# A minibinder against a DUF2653 family protein

The target is a member of the DUF2653 protein family. Its site combines a helical face, bearing both hydrophobic and charged side chains, with a loop and the strand that follows it. All structures and binding outcomes described here come from computation, not measurement.

Target sequence: MEKLIIPEQDIINALCVLVSRKERVEPEDVEVELLYDDVNGYHAEAFTNGSKQNLQTYHLIEALRSWLKDYLNIDPFAAGIQLQIDDEQGMVAVIH

Starting minibinder, 82 residues: NPPNSVVIRGIPAYFEGELVTVTLEHDLDTEITEIIIGDKVYYAANPDDFIAVVLMKFEDKDSIEVLFEAYALLMKLVREVQ

Modelled complex:
Amino acid sequence: MEKLIIPEQDIINALCVLVSRKERVEPEDVEVELLYDDVNGYHAEAFTNGSKQNLQTYHLIEALRSWLKDYLNIDPFAAGIQLQIDDEQGMVAVIH
Amino acid sequence: NPPNSVVIRGIPAYFEGELVTVTLEHDLDTEITEIIIGDKVYYAANPDDFIAVVLMKFEDKDSIEVLFEAYALLMKLVREVQ
Repeated sequence: MEKLIIPEQDIINALCVLVSRKERVEPEDVEVELLYDDVNGYHAEAFTNGSKQNLQTYHLIEALRSWLKDYLNIDPFAAGIQLQIDDEQGMVAVIH
Repeated sequence: NPPNSVVIRGIPAYFEGELVTVTLEHDLDTEITEIIIGDKVYYAANPDDFIAVVLMKFEDKDSIEVLFEAYALLMKLVREVQ
């Protein structure tokens, strides 16, 4: 069984792209902080033009599916996406 | 033998402009939920993934709501089997 693991920087990059499309800025203009806690689970904060928005877990997964399609040329719906915390690598995404 | 999966069939939804019947099937071993529409299958590894997939593939608000309700029932049934 073949697995694909998406590293933390690529999760950040995927979110930068997602937010940049919604805010009509360049991905380079978006700053993202990945977060995890017991109450909110996997979430993030994105910063653009002096404003902040909160991103829930499903937004992270949406961004990753768009990333798989647009940047990796992978069928974004042929597998499930599972977020994890890795002791050495931080937040990663496993594509089953 | 215990069941290998839990299934809800007959869920009405608008998909790509047409009224279709959706089946949700949750595999108890892999814990993956399949969203089945005719010969198409989409995979969701967890509840947040399910939300993301439904929001990306379905446009009709009422259909999205029905699918979320069906998923909640599916997960309730999964807990009862275990």

The target's helix presents T57, Y58, I61, E62 and R65, its loop F77, A78 and A79, and its strand G80, I81 and Q82. The binder meets them with its fifth strand, its first helix and the connecting loop. Each variant is made from the template, the best design so far, and compared with it.

## 1. Y43R and L55R

Binder Y43 lies against target A78 and A79 and hydrogen-bonds through its backbone to target R65, while binder L55 rests on target Y58. With arginine at both positions, the modelled interface improves, and this variant becomes the template.

R43 keeps the old contacts and adds hydrogen bonds to the target backbone at F77 and A78. R55 stays on target Y58 and forms a salt bridge with E62. Closer pairing with the target loop may explain the gain, although neither mutation is tested alone.

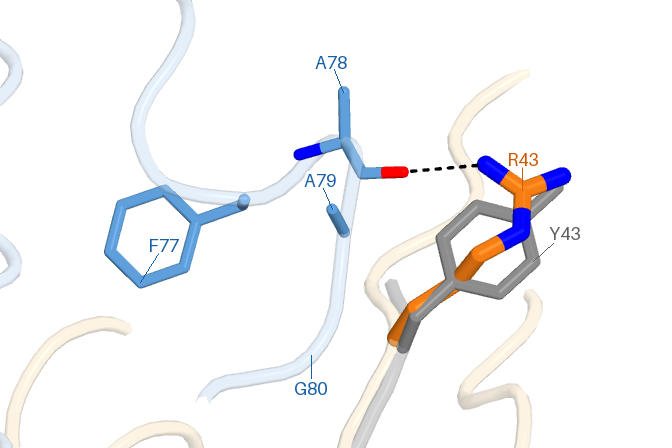
Y43R beside target F77, A78, A79 and G80, with the old side chain in gray, the new one in orange and target residues in blue. The close-ups each come from a single predicted structure, whose polar contacts are dashed; the text goes by what most predictions agree on, which may be fewer bonds.

## 2. R43K, A44Q and A52I

Binder R43 pairs with the target loop, A44 grazes target R65 and G80, and A52 sits against target Y58 and I61. The variant is a far poorer predicted binder.

It cannot be placed reliably on the target, so its contacts are unknown. One plausible cause is that branched isoleucine needs more room than the closely approaching helices leave at position 52.

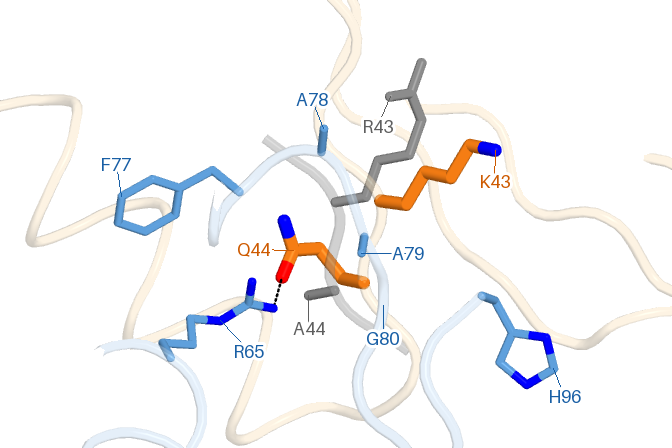
R43K and A44Q with target R65, F77 to G80, and H96.

## 3. Y42E, A45M and V53S

Binder Y42 and V53 both contact target F77, with V53 also reaching R65, and binder A45 lies on target G80. The modelled interface deteriorates sharply.

No dependable arrangement emerges. Glutamate and serine probably deprive the target's phenyl ring of nonpolar neighbours, and methionine may crowd the target strand.

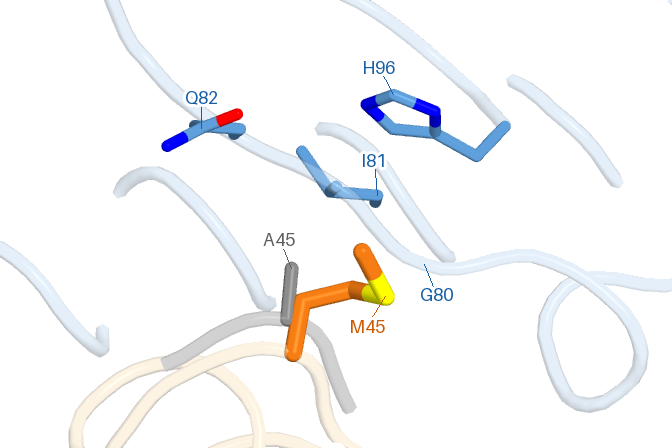
A45M near target G80, I81, Q82 and H96.

## 4. N46Y and K57L

In the binder's loop, N46 hydrogen-bonds to target Q82 and the backbone of I81. In its helix, K57 leans on target F77. Replacing both gives a much poorer predicted binder.

Y46 lies against target I61, I81 and Q82 without those hydrogen bonds, L57 still meets target F77, and binder R55 loses its salt bridge. The bulky ring may disturb how the binder sits, or leucine may fit poorly, but the contacts do not settle the cause.

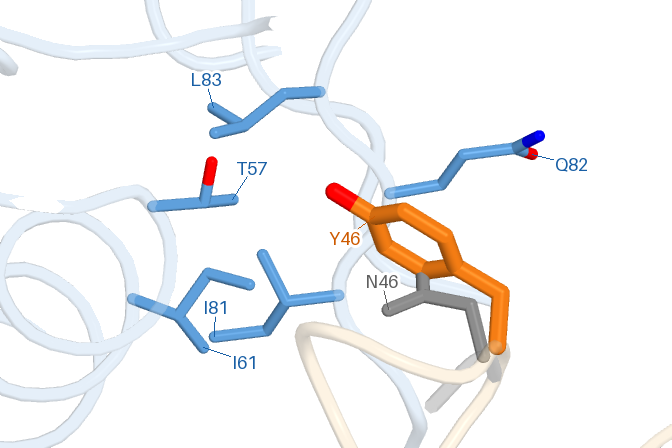
N46Y among target T57, I61, I81, Q82 and L83.

## 5. I51V and K57T

These mutations shorten two side chains of the binder helix: I51, which touches target Y58, and K57, which touches target F77. The modelled interface deteriorates greatly.

The binding geometry becomes uncertain. Valine and threonine may offer too little hydrocarbon surface to the two aromatic rings.

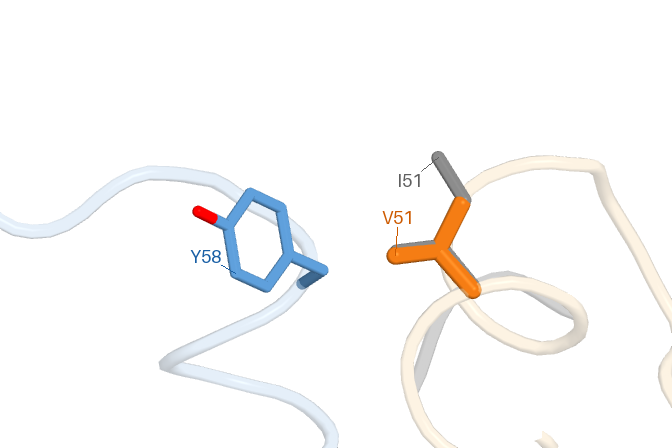
I51V beside target Y58, with the variant laid onto the template's pose.

## 6. Y42E, A44M and D48S

Binder Y42 contacts target F77, A44 only brushes target R65 and G80, and D48 rests against target T57. The result is a far poorer predicted binder.

No trustworthy complex is obtained. Y42E is shared with variant 3, which casts suspicion on a charge beside target F77, though other mutations accompany it both times.

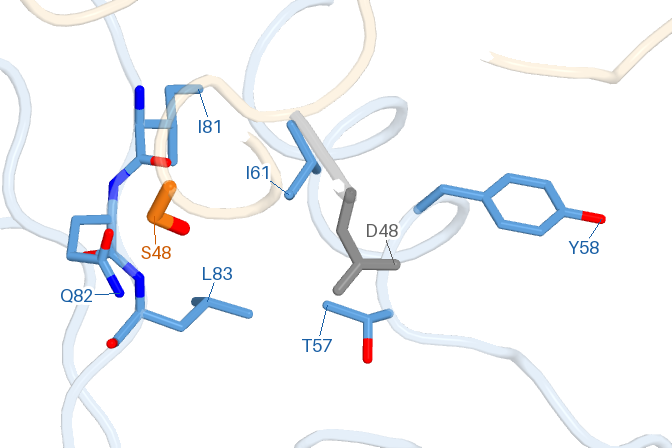
D48S superimposed on the template's pose, near target T57, Y58, I61 and I81.

## 7. R43K, R55G and M56Y

Binder R43 holds the target loop, R55 meets target Y58 and E62, and M56 spans target E62, R65 and F77. With all three replaced, the modelled interface deteriorates severely.

The new contacts cannot be read with confidence. Glycine removes a side chain and tends to weaken helices, while a rigid tyrosine may not follow the surface as flexible methionine does.

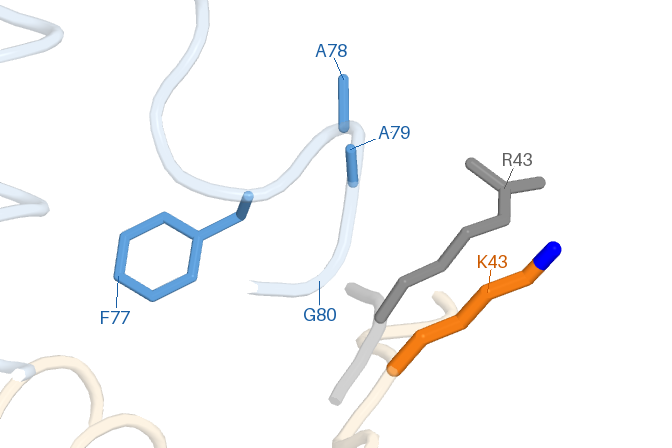
R43K alongside target F77, A78, A79 and G80.

## 8. V41L, R43V and A52L

Binder V41 makes marginal contact with target F77, R43 runs along the target loop, and A52 faces target Y58 and I61. This combination is a much poorer predicted binder.

Its position on the target is unresolved. As in variant 2, a larger residue at 52 could hold the helices apart, but both variants also give up R43.

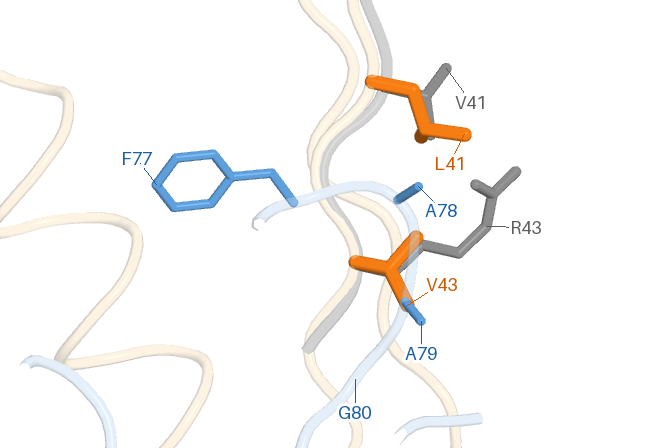
R43V and V41L overlaid on the template's pose, with target F77 to G80.

## 9. Y42L, V53M and R55L

Binder Y42 and V53 adjoin target F77, and R55 contacts target Y58 and E62. All three new residues are hydrophobic. The modelled interface deteriorates markedly.

No convincing binding mode remains. Hydrophobicity alone seems insufficient around target F77, where the shapes of a flat tyrosine and a compact valine may matter.

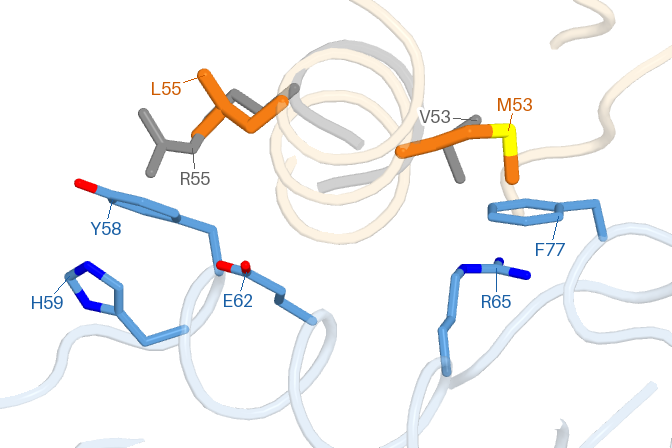
V53M and R55L facing target Y58, E62, R65 and F77.

## 10. T33A, N46D and K57I

Binder T33, in the fourth strand, has no lasting target contact. N46 hydrogen-bonds to target I81 and Q82, and K57 lies on target F77. The variant is a far better predicted binder and becomes the template.

A33 stays clear of the target, D46 only skims target I81 and Q82, and I57 sits against target F77. Binder A45 gains contact with target Q82, while V53 leaves target R65 and R55 loses its salt bridge. Isoleucine plausibly suits the phenyl ring better than charged lysine, but no mutation is isolated. The gain comes without the former hydrogen bonds at position 46.

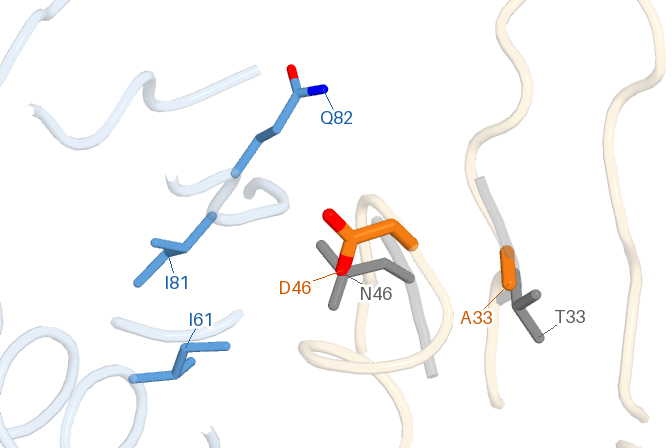
N46D and T33A, shown with target I61, I81 and Q82.

## 11. R43D, D48E and D49A

Binder R43 pairs with the target loop, and D48 touches target T57. Binder D49 nestles against target I61 and I81, forming a salt bridge with R65 and a hydrogen bond to the I81 backbone. The modelled interface deteriorates steeply.

The complex is no longer well defined. Alanine can make neither of the polar interactions of the D49 side chain, a likely cost, and charge reversal at 43 may add to it.

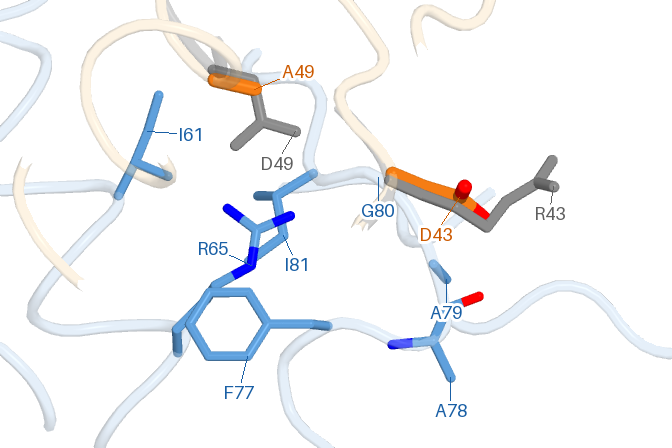
R43D and D49A placed on the template's pose, with target I61, R65 and F77 to I81.

## 12. E16D, E34K and R55L

Binder E16, in a loop, and E34, in the fourth strand, make no persistent contact with the target. R55 now touches only target Y58. The modelled interface improves, and all three mutations pass into the template.

D16 and K34 remain outside the interface, and the restored L55 rests on target Y58. With the salt bridge already gone, leucine may be the more natural partner for the ring. The other mutations could act indirectly, which the contacts cannot show.

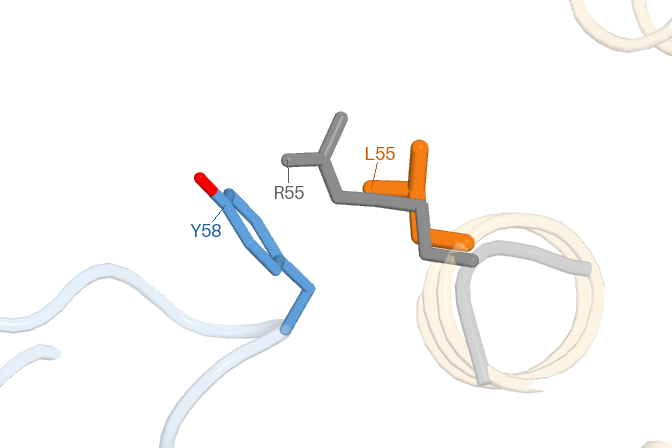
R55L next to target Y58.

## 13. A45V, V53F and M56Y

Binder A45 fits against target G80, I81 and Q82, V53 against target F77, and M56 against target E62, R65 and F77. Enlarging all three yields a far poorer predicted binder.

No reliable placement is found. Overcrowding is a reasonable inference, particularly with two new rings directed toward target F77.

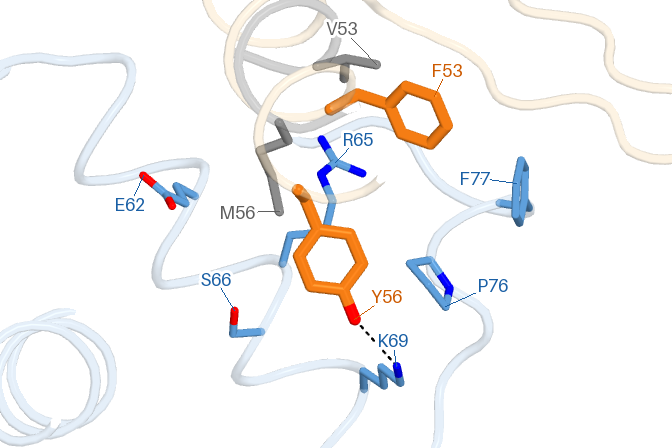
M56Y and V53F near target E62, R65, P76 and F77.

## 14. Y42L and A52W

Binder Y42 borders target F77, and the methyl group of A52 meets target Y58 and I61. Here the modelled interface deteriorates by a wide margin.

The partners adopt no credible arrangement. Tryptophan probably exceeds the space at 52, although Y42L, also present in variant 9, may contribute.

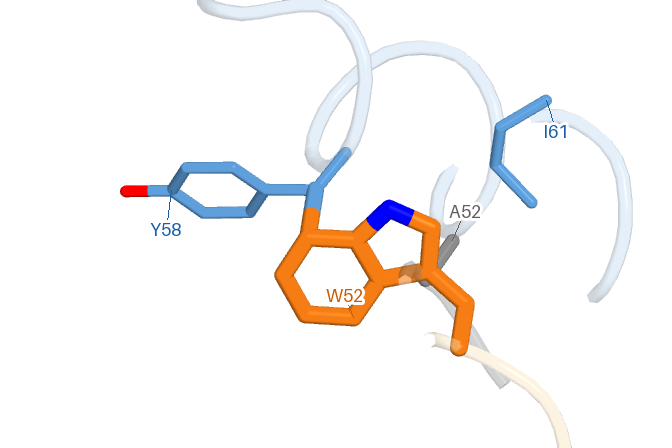
A52W against target Y58 and I61.

## 15. D49Q, A52I and I57L

Binder D49 links target R65 to the I81 backbone, A52 abuts target Y58 and I61, and I57 contacts target F77. A much poorer predicted binder results.

Its contacts are too uncertain to describe. Neutral glutamine cannot replace the salt bridge, isoleucine again adds bulk at 52, and leucine alters the branching at 57. Any of these could be responsible.

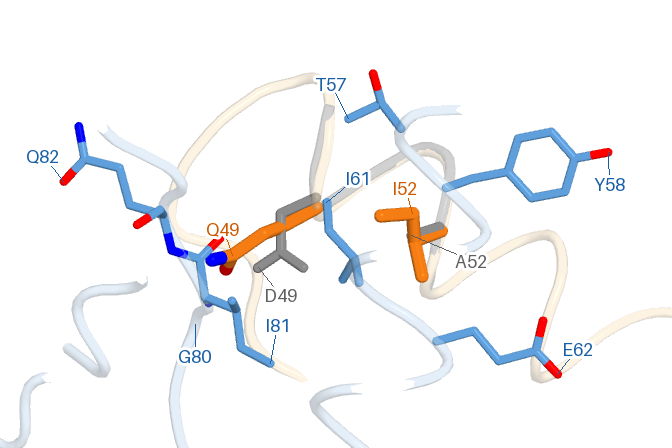
D49Q and A52I mapped onto the template's pose, with target Y58, I61, E62 and I81.

## 16. I32Q and D49E

Binder I32, in the fourth strand, lies against target H96, while D49 engages target I61, R65 and I81. The modelled interface deteriorates strongly.

The bound geometry is left in doubt. Glutamate preserves the charge but adds a methylene, so the reach of the carboxylate may matter. Losing a nonpolar partner for target H96 is another possibility.

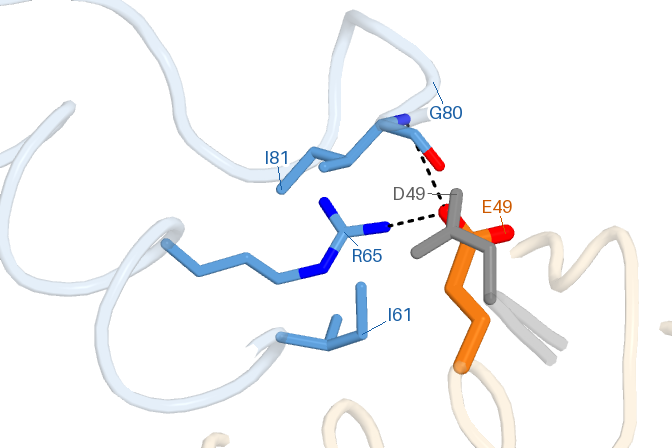
D49E among target I61, R65, G80 and I81.

## 17. I51V, V53E and I57T

In this template, binder I51 is only in glancing contact with target Y58, whereas V53 and I57 both meet target F77. The variant proves a far poorer predicted binder.

It has no well-supported position on the target. A carboxylate and a hydroxyl probably spoil the nonpolar surroundings of target F77.

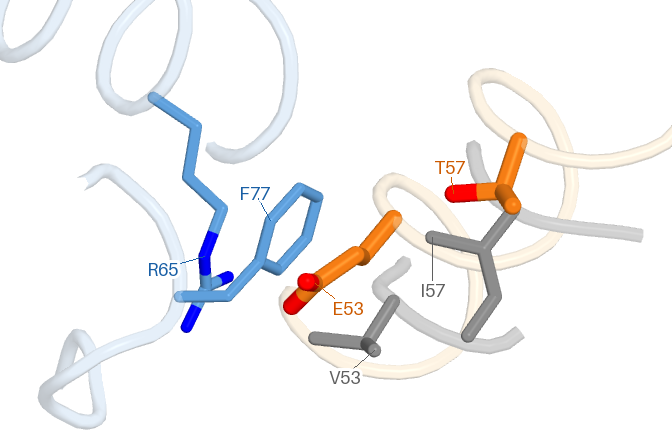
V53E and I57T laid over the template's pose, beside target R65 and F77.

## 18. Y42M, R43V and D49A

Binder Y42 and R43 line the target loop from F77 to A79, and D49 bonds to target R65 and I81. When all three change, the modelled interface deteriorates drastically.

No new contacts can be assigned. The variant probably weakens the hold on the target loop while also removing the salt bridge.

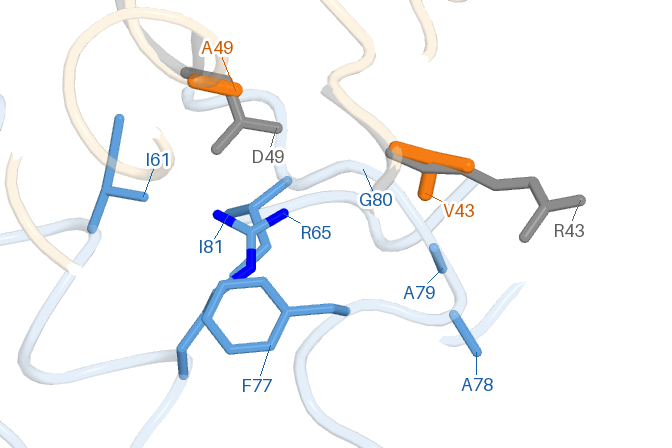
R43V and D49A set onto the template's pose, with target I61, R65 and F77 to I81.

## The resulting design

Variant 12 is the best overall, a far better predicted binder than the starting design, with a confidently modelled interface. It carries E16D, T33A, E34K, Y43R, N46D and K57I, and position 55 is back to leucine.

Final sequence: NPPNSVVIRGIPAYFDGELVTVTLEHDLDTEIAKIIIGDKVYRAADPDDFIAVVLMIFEDKDSIEVLFEAYALLMKLVREVQ

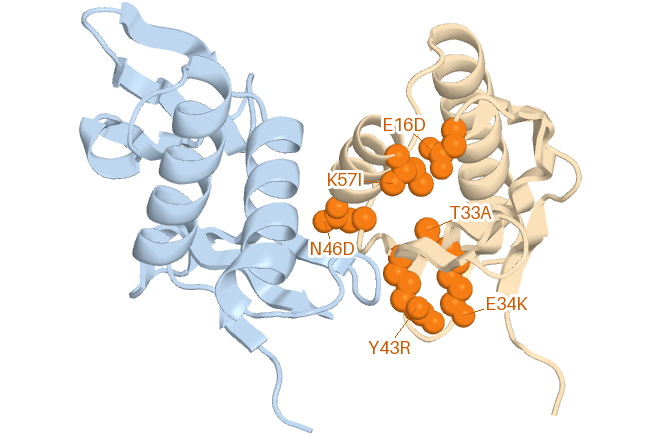
The final complex, with the target in pale blue, the binder in pale orange and side chains that differ from the start as orange spheres.

## What the target asks of a binder

Because the mutations always come in groups, preferences at single positions are inferences. The predictions favor a largely nonpolar cluster around target F77: an aromatic ring at binder 42, compact valine at 53, flexible methionine at 56 and isoleucine at 57. Binder L55 on target Y58 and binder I32 on target H96 extend the nonpolar contact.

They also favor two polar anchors. Binder R43 pairs with the target loop through its backbone, and the short carboxylate of D49 joins target R65 to the I81 backbone. Nearby, binder D48 rests on target T57. Alanine appears to suit binder 45 and 52, which lie close to the target's strand and helix. The hydrogen bonds of binder N46 and the salt bridge from position 55 seem dispensable.

The predictions argue against added bulk at 45 or 52, new aromatic rings at 46, 53 or 56, acidic or small polar side chains beside target F77, and replacing R43 or D49, even with a residue of the same charge.